Editing a minibinder against UPF0346 protein BA_2302

The target is UPF0346 protein BA_2302/GBAA_2302/BAS2147.

Target sequence: MKKTFYHYMMKHRAALFSNEISNLAEAMYDDLSFPKQSEDYDEISSYLELSGMLESMSIFDEAWDLYIQDR

Starting minibinder, 82 residues: SPRVEALKQELIAKVRKWIEDEFGEGLDQDGIDEYVAEAVSNIDAFIRLNGGNVNQAQMDGLFEFIQPRFGKVIREFLADNQ

The predicted pose of the binder on its target:
Amino acid sequence: MKKTFYHYMMKHRAALFSNEISNLAEAMYDDLSFPKQSEDYDEISSYLELSGMLESMSIFDEAWDLYIQDR
Amino acid sequence: SPRVEALKQELIAKVRKWIEDEFGEGLDQDGIDEYVAEAVSNIDAFIRLNGGNVNQAQMDGLFEFIQPRFGKVIREFLADNQ
Repeated sequence: MKKTFYHYMMKHRAALFSNEISNLAEAMYDDLSFPKQSEDYDEISSYLELSGMLESMSIFDEAWDLYIQDR
Repeated sequence: SPRVEALKQELIAKVRKWIEDEFGEGLDQDGIDEYVAEAVSNIDAFIRLNGGNVNQAQMDGLFEFIQPRFGKVIREFLADNQ
């Protein structure tokens, strides 16, 4: 098992030009309670919905697709 | 443009060497390639924002911006994964 979704997203914090993916990564980094070890889409999706971290879940789905493609 | 492509490849090589020199003990080759790919994405965005026309001074400056941002992110990753 190489990288969890959380650890995959942290590289996007290096972005020189802010975008929706890098903004999500920063929000995840700032949330000390984020389930960093989860690799379960449904668990993370439910967490993000309940936390209210995102105004739209479409950004999470896009980030998840990138994570799966790059894994 | 052949000139811009050459500048881009030169910067990519500098970034790869810098990552290897600074983090090669902690990152395997896949990890190095992954961060280089992320840097390439940022370099491409910079070139696009400048209308596809950049010079050496701009690329040198970009290298100076890449190091602290990527260095921070890579160090955080290594600390989280020992």

All structures and effects on binding described here are computer predictions, not measurements.

The first round tries V73L in the binder's third helix, and it ranks lower than the start. V73 rests against the target's K11, R13 and A14, while the leucine version cannot be placed on the target with confidence. Leucine is also hydrophobic, so its extra length or different branching may be the trouble.

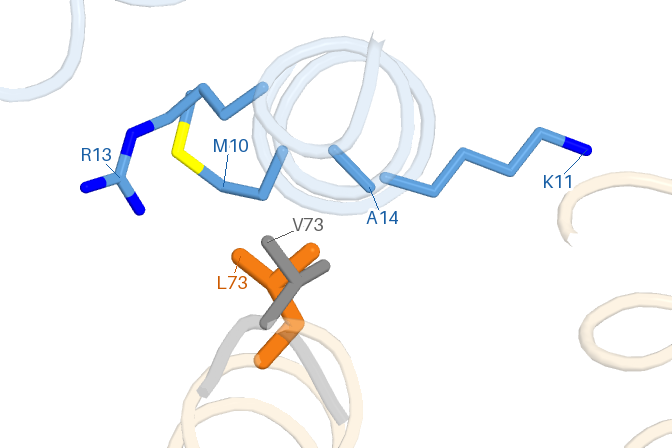
V73L, with the old side chain in gray, the new one in orange, and target residues M10, K11, R13 and A14 in blue. These views use one predicted model apiece and draw its polar contacts as dashes; the text goes by what most predictions agree on, which may be fewer bonds.

A45L+F70G also ranks below the start. The binder's A45 touches target F17, and its F70 covers target A14. With both changed, no reliable complex is predicted. Leucine could crowd F17, and glycine removes a ring and tends to loosen helices, but the pair cannot tell us which matters.

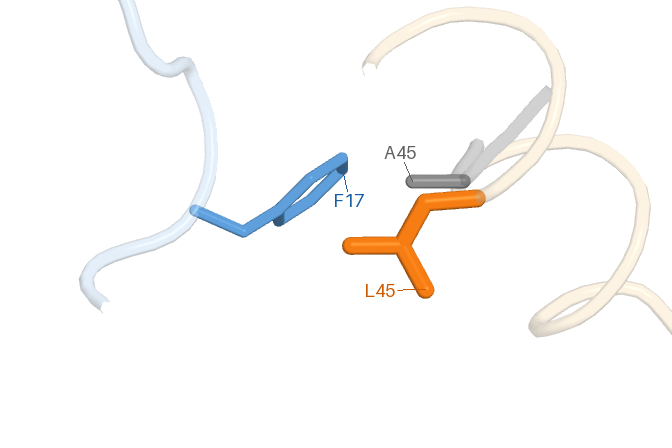
A45L beside target residue F17.

Next comes F70V+V73D, which ranks lower. Both original side chains lie against target A14, and the variant's position on the target is uncertain. Shrinking one and charging the other plausibly spoils the nonpolar cover over that alanine.

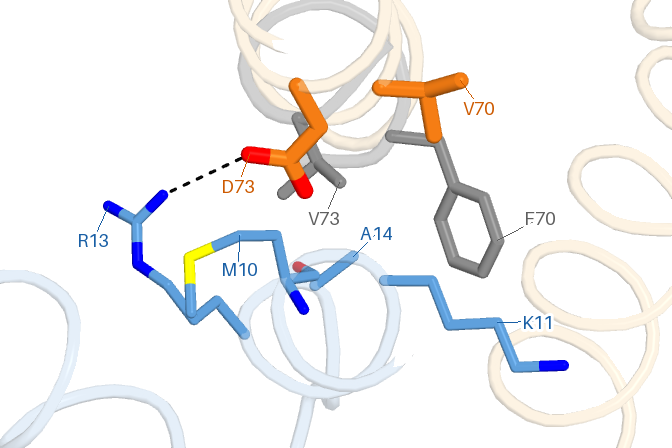
F70V+V73D with target residues M10, K11, R13 and A14.

With F70P alone, the design ranks lower. The ring that met target A14 is gone, and no dependable arrangement emerges. Proline also lacks the backbone hydrogen that a helix uses for bonding, so it may distort the third helix.

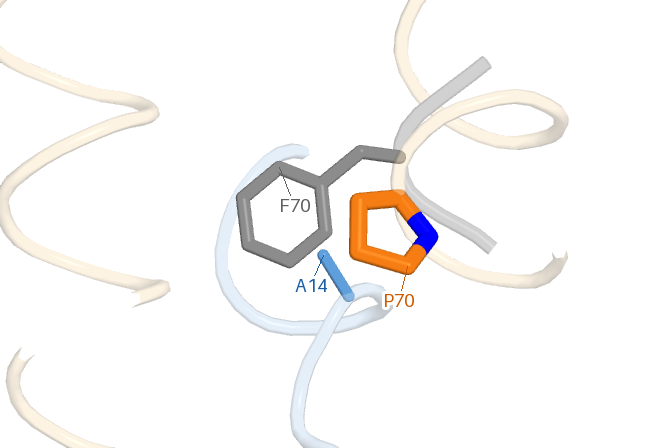
F70P next to target residue A14.

F70R likewise lands below the start. Arginine is large and comfortable in a helix, yet the prediction settles on no clear binding mode. The methyl group of target A14 probably suits a flat, nonpolar ring better than a flexible, charged chain.

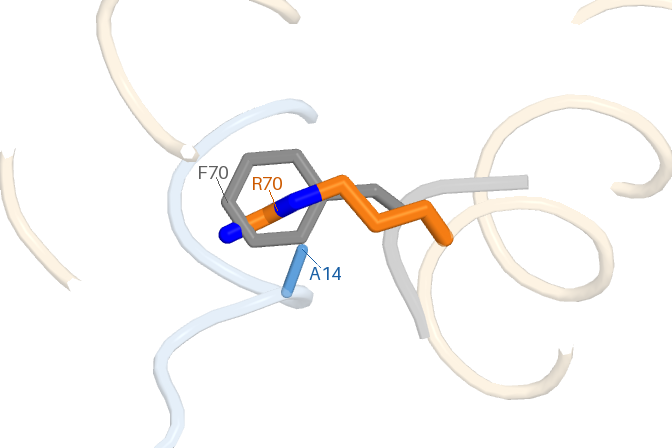
F70R next to target residue A14.

D30T, in the second helix, ranks higher and becomes the current lead. Neither side chain keeps a steady contact with the target. Elsewhere, binder R69 gains packing against target A14 and a salt bridge to target E26, while binder L62 leaves target L16. The effect seems indirect, since nothing at position 30 itself explains it.

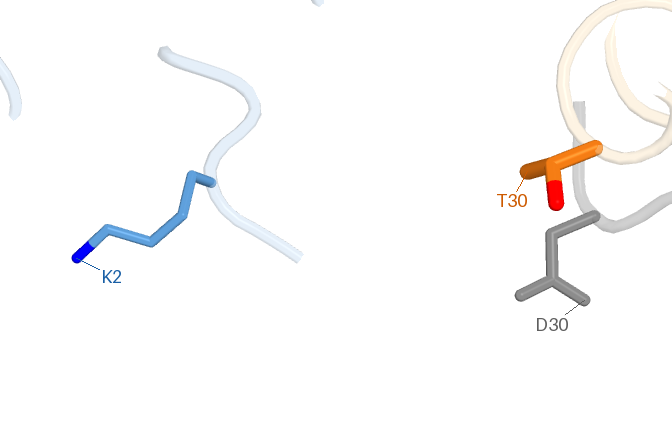
D30T shown with target residue K2.

Adding V73S+F77Q sends the design far lower than the current lead. Binder V73 had rested on target R13 and A14, with F77 just grazing target H7, and the variant has no trustworthy placement. Making both side chains polar likely costs this helix face too much hydrophobic surface.

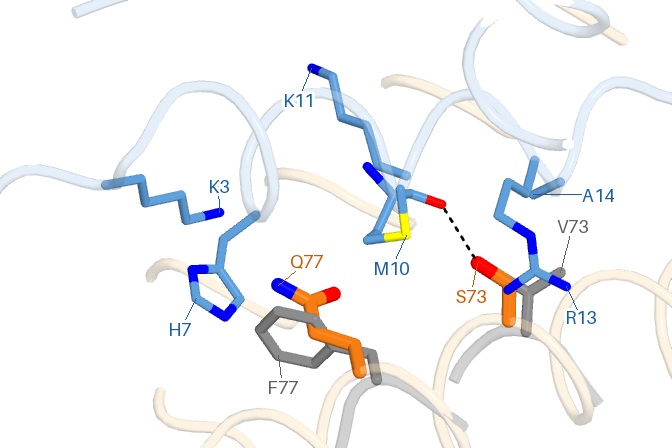
V73S+F77Q among target residues K3, H7, M10, K11, R13 and A14.

F70Y+N81R ranks lower. Tyrosine still covers target A14, and arginine only brushes target H7, as asparagine did. Binder E38, F65 and D80 pick up contacts with target A14, L16 and K36 respectively, but binder R69 comes off A14. The new contacts do not bring a better result, and neither edit can be singled out.

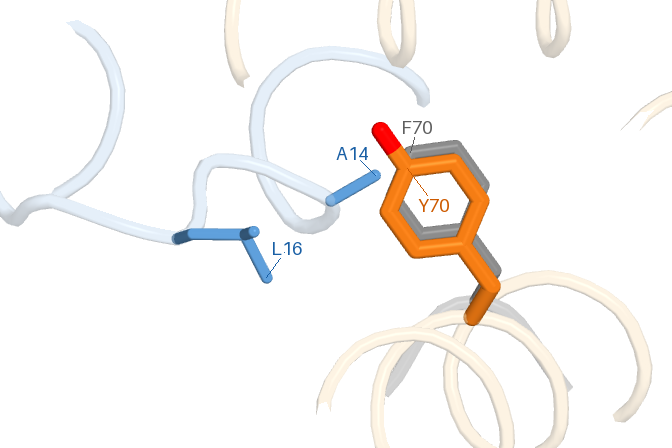
F70Y with target residues A14 and L16.

The round with E38N+F70M ends far lower in the ranking. Beforehand, binder E38 skims target K11 and H12, and F70 sits on target A14. Afterward, the complex is too uncertain to read. Losing the ring is a reasonable suspect given the other edits at position 70, though E38N may contribute.

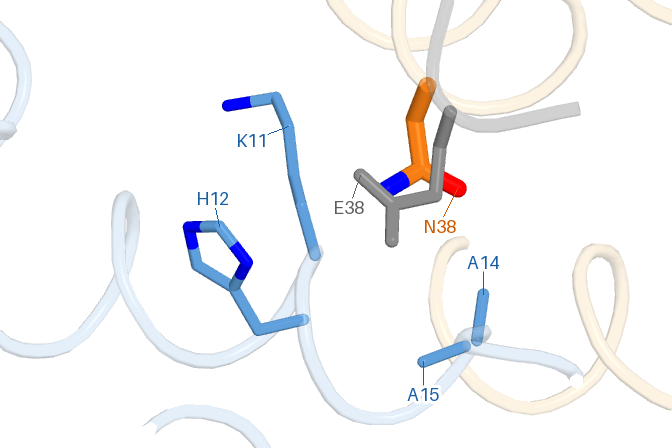
E38N near target residues K11, H12, A14 and A15.

On its own, F77L ranks below the current lead. Leucine packs against target H7, which phenylalanine hardly reaches in this design, so the contacts do not account for the drop.

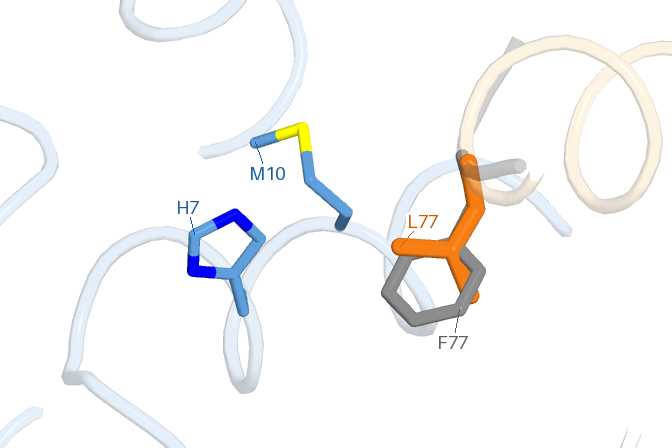
F77L beside target residues H7 and M10.

E34D+E38V ranks higher, and both edits join D30T in the current lead. Binder E34 had a salt bridge to target K3. The shorter D34 bridges to both K3 and K11 and lies along K11, although it also comes near the like charge of target D70. Binder V38 turns glancing contacts into packing on target K11 and A14. Better charge pairing, a snugger nonpolar fit or both could explain the gain.

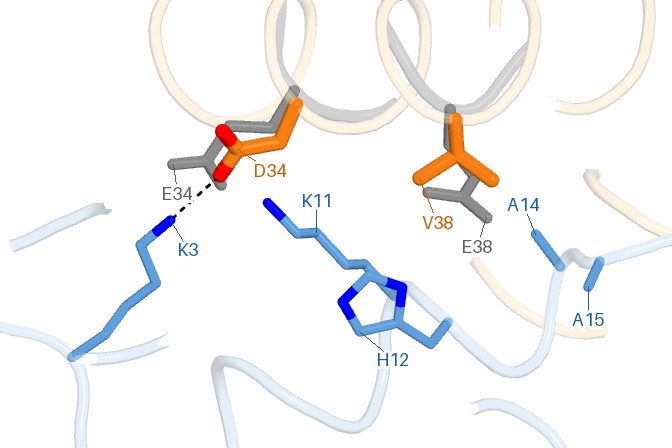
E34D+E38V with target residues K3, K11, H12, A14 and A15.

A45E moves the design higher again and is carried forward. Glutamate leans on target F17 just as alanine did, with no new salt bridge. Its longer chain may offer the ring more surface, but the contacts show no clear cause.

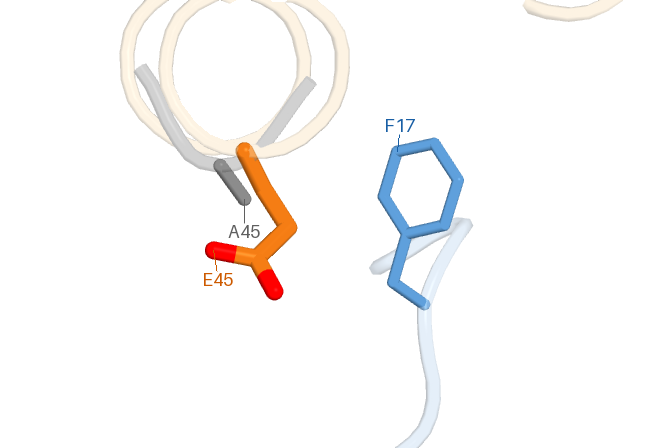
A45E beside target residue F17.

With I66W, the design ranks far lower. Tryptophan presses on target L16, which isoleucine only grazed, and binder Y35 and F65 gain contacts with target A14 and L16 respectively. Meanwhile, binder R69 loses its packing on both of those residues. The bulky ring may be displacing a more useful neighbor.

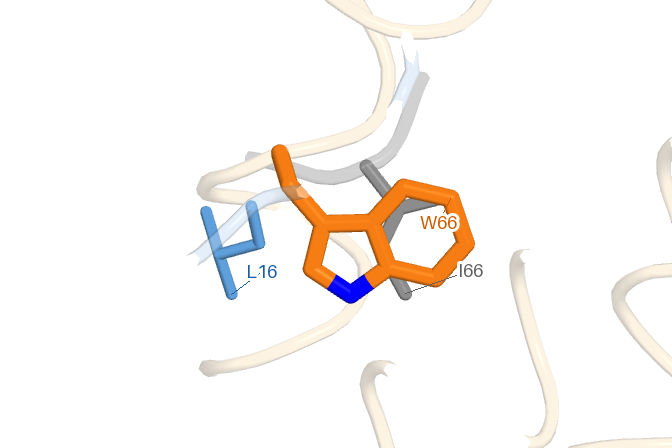
I66W next to target residue L16.

Y35D ranks lower than the current lead. Aspartate keeps tyrosine's contact with target K11 and adds a salt bridge, and binder F77 also reaches that lysine. However, binder D34 loses its hold on K11, and V38 slips off target A14. The new bridge appears to replace an existing one rather than add to it.

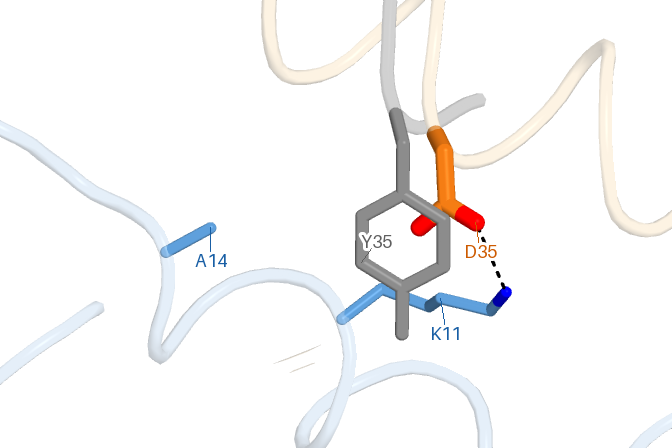
Y35D with target residues K11 and A14.

V38D+N81Y falls far lower. At position 38, aspartate forms a salt bridge to target K11 but gives up valine's contact with A14. At position 81, a hydrogen bond to target H7 gives way to backbone bonds with target K2 and T4, plus packing on K2 and H7. Binder L62 returns to target L16, but N42 loses its bond to the target's A14 backbone and R69 its bridge to target E26. These losses around A14 may outweigh the gains.

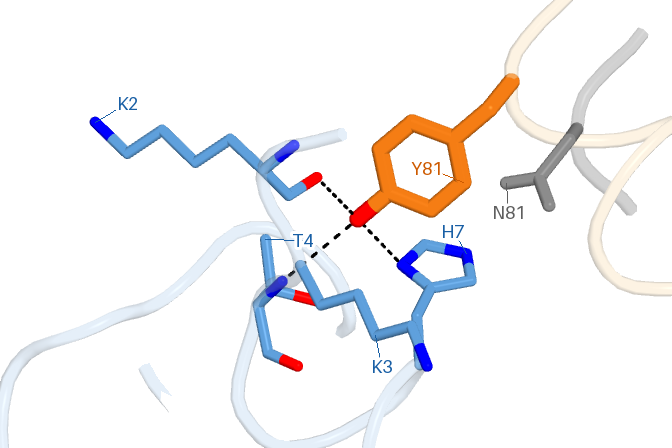
N81Y among target residues K2, K3, T4 and H7.

G31D+N42D ranks higher, and the result becomes the current lead. Where glycine had no steady contact, binder D31 forms salt bridges with target K3 and K11. Binder D42 keeps asparagine's packing on target A15 and L16, adds F17, and shifts its backbone hydrogen bonds from A14 and L16 to L16 and F17. A carboxylate is a good partner for both lysines and exposed backbone NH groups, so either edit could help.

The neighbors adjust too. Binder D28 takes over from D34 at target K3, Y35 reaches target A14, V38 moves from target K11 to H12, and E76 stops packing on target Y29.

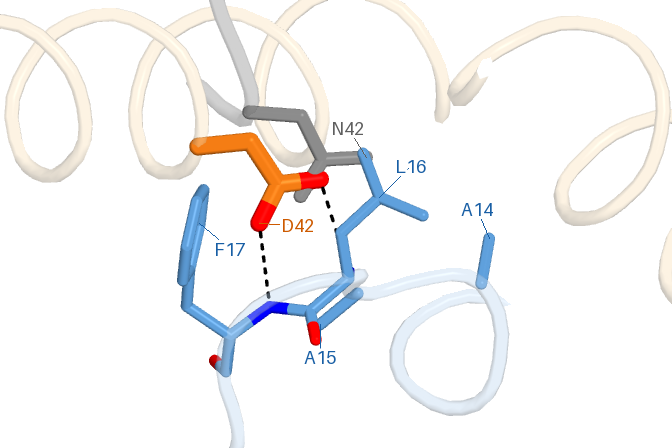
N42D with target residues A14, A15, L16 and F17.

Y35F leaves the ranking about level and is not kept. Phenylalanine meets target K11 and A14 as tyrosine does, which suggests the hydroxyl contributes little.

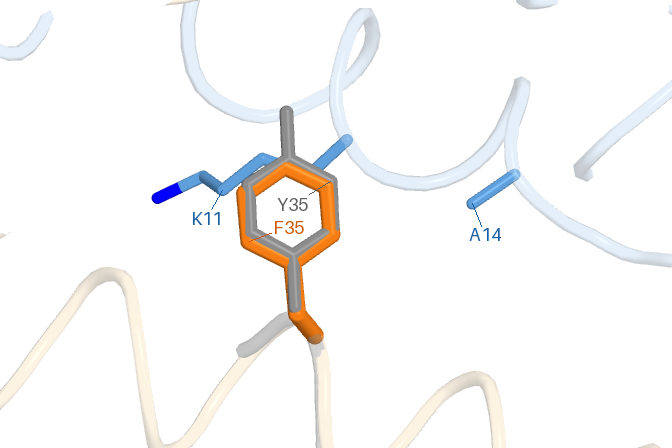
Y35F with target residues K11 and A14.

Y35D, tried now on the current lead, ranks about the same, so tyrosine stays. Aspartate trades the contact with target A14 for a salt bridge to K11. Binder D31 and V73 gain packing on K11, D34 switches its bridge from K11 to target K3 in place of D28, and I66 leaves target L16. This edit ranked lower earlier, and perhaps the added D31 now makes the charge network more forgiving.

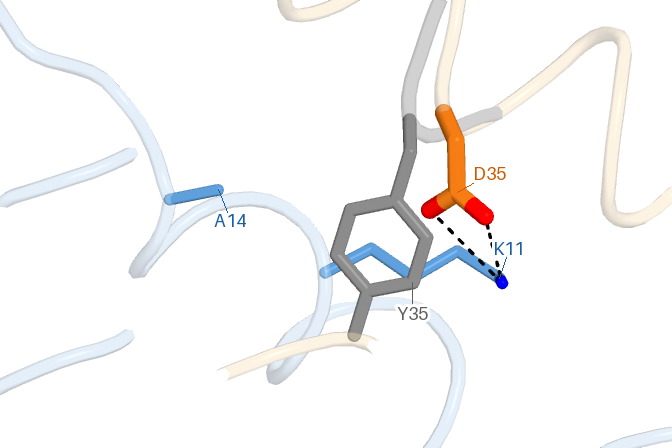
Y35D beside target residues K11 and A14.

D42S+R69K roughly ties with the current lead, which stays in place. Serine retains the packing and backbone bond at target L16 but lets go of A15 and F17. Lysine still lies across target A14 and L16, bonds to the backbone of A15 instead of R13, and lacks the bridge to E26. The retained contacts may be the important ones, or the two edits may offset each other.

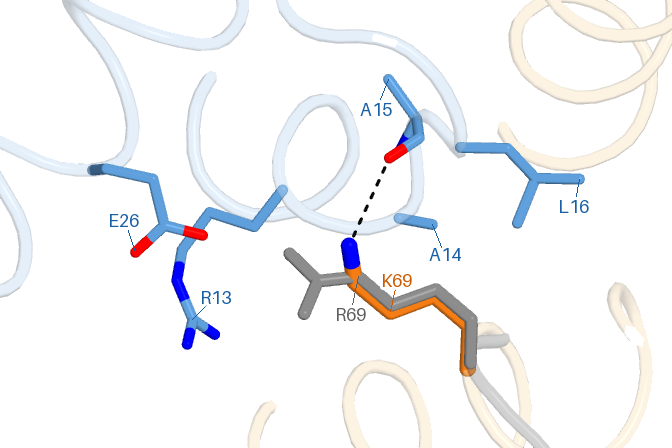
R69K among target residues R13, A14, A15, L16 and E26.

The best design overall carries D30T+G31D+E34D+E38V+N42D+A45E. It ranks far higher than the start, and its interface is predicted with confidence.

Final sequence: SPRVEALKQELIAKVRKWIEDEFGEGLDQTDIDDYVAVAVSDIDEFIRLNGGNVNQAQMDGLFEFIQPRFGKVIREFLADNQ

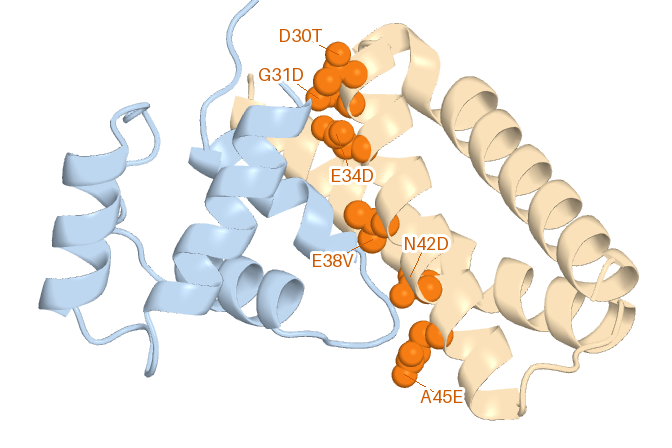
The final complex, with the target in pale blue, the binder in pale orange, and side chains that differ from the start as orange spheres.

The predictions favor a binder whose second and third helices enclose the target's stretch from K11 to F17. Around target A14 they prefer nonpolar side chains of particular shapes: phenylalanine at binder position 70 and valine at 73 and, less certainly, at 38. Binder I66 and a long, basic side chain at 69 cover target L16, while F77 meets target H7 and K11. Binder E45, F46 and L49 surround target F17, although the last two were never varied.

Around that core, the favored design sets aspartates at 28, 31 and 34 against target K3 and K11, and E76 against target R13. A small hydrogen-bonding side chain at 42 suits the target's loop backbone near L16. Threonine is preferred to aspartate at 30 despite making no steady contact, and position 35 accepts either tyrosine or phenylalanine.

The predictions argue against replacing binder F70, V73 or F77, against tryptophan at 66 and, on the evidence of paired edits only, against aspartate or asparagine at 38. An added contact or salt bridge is best judged alongside what it displaces, especially around target A14 and L16.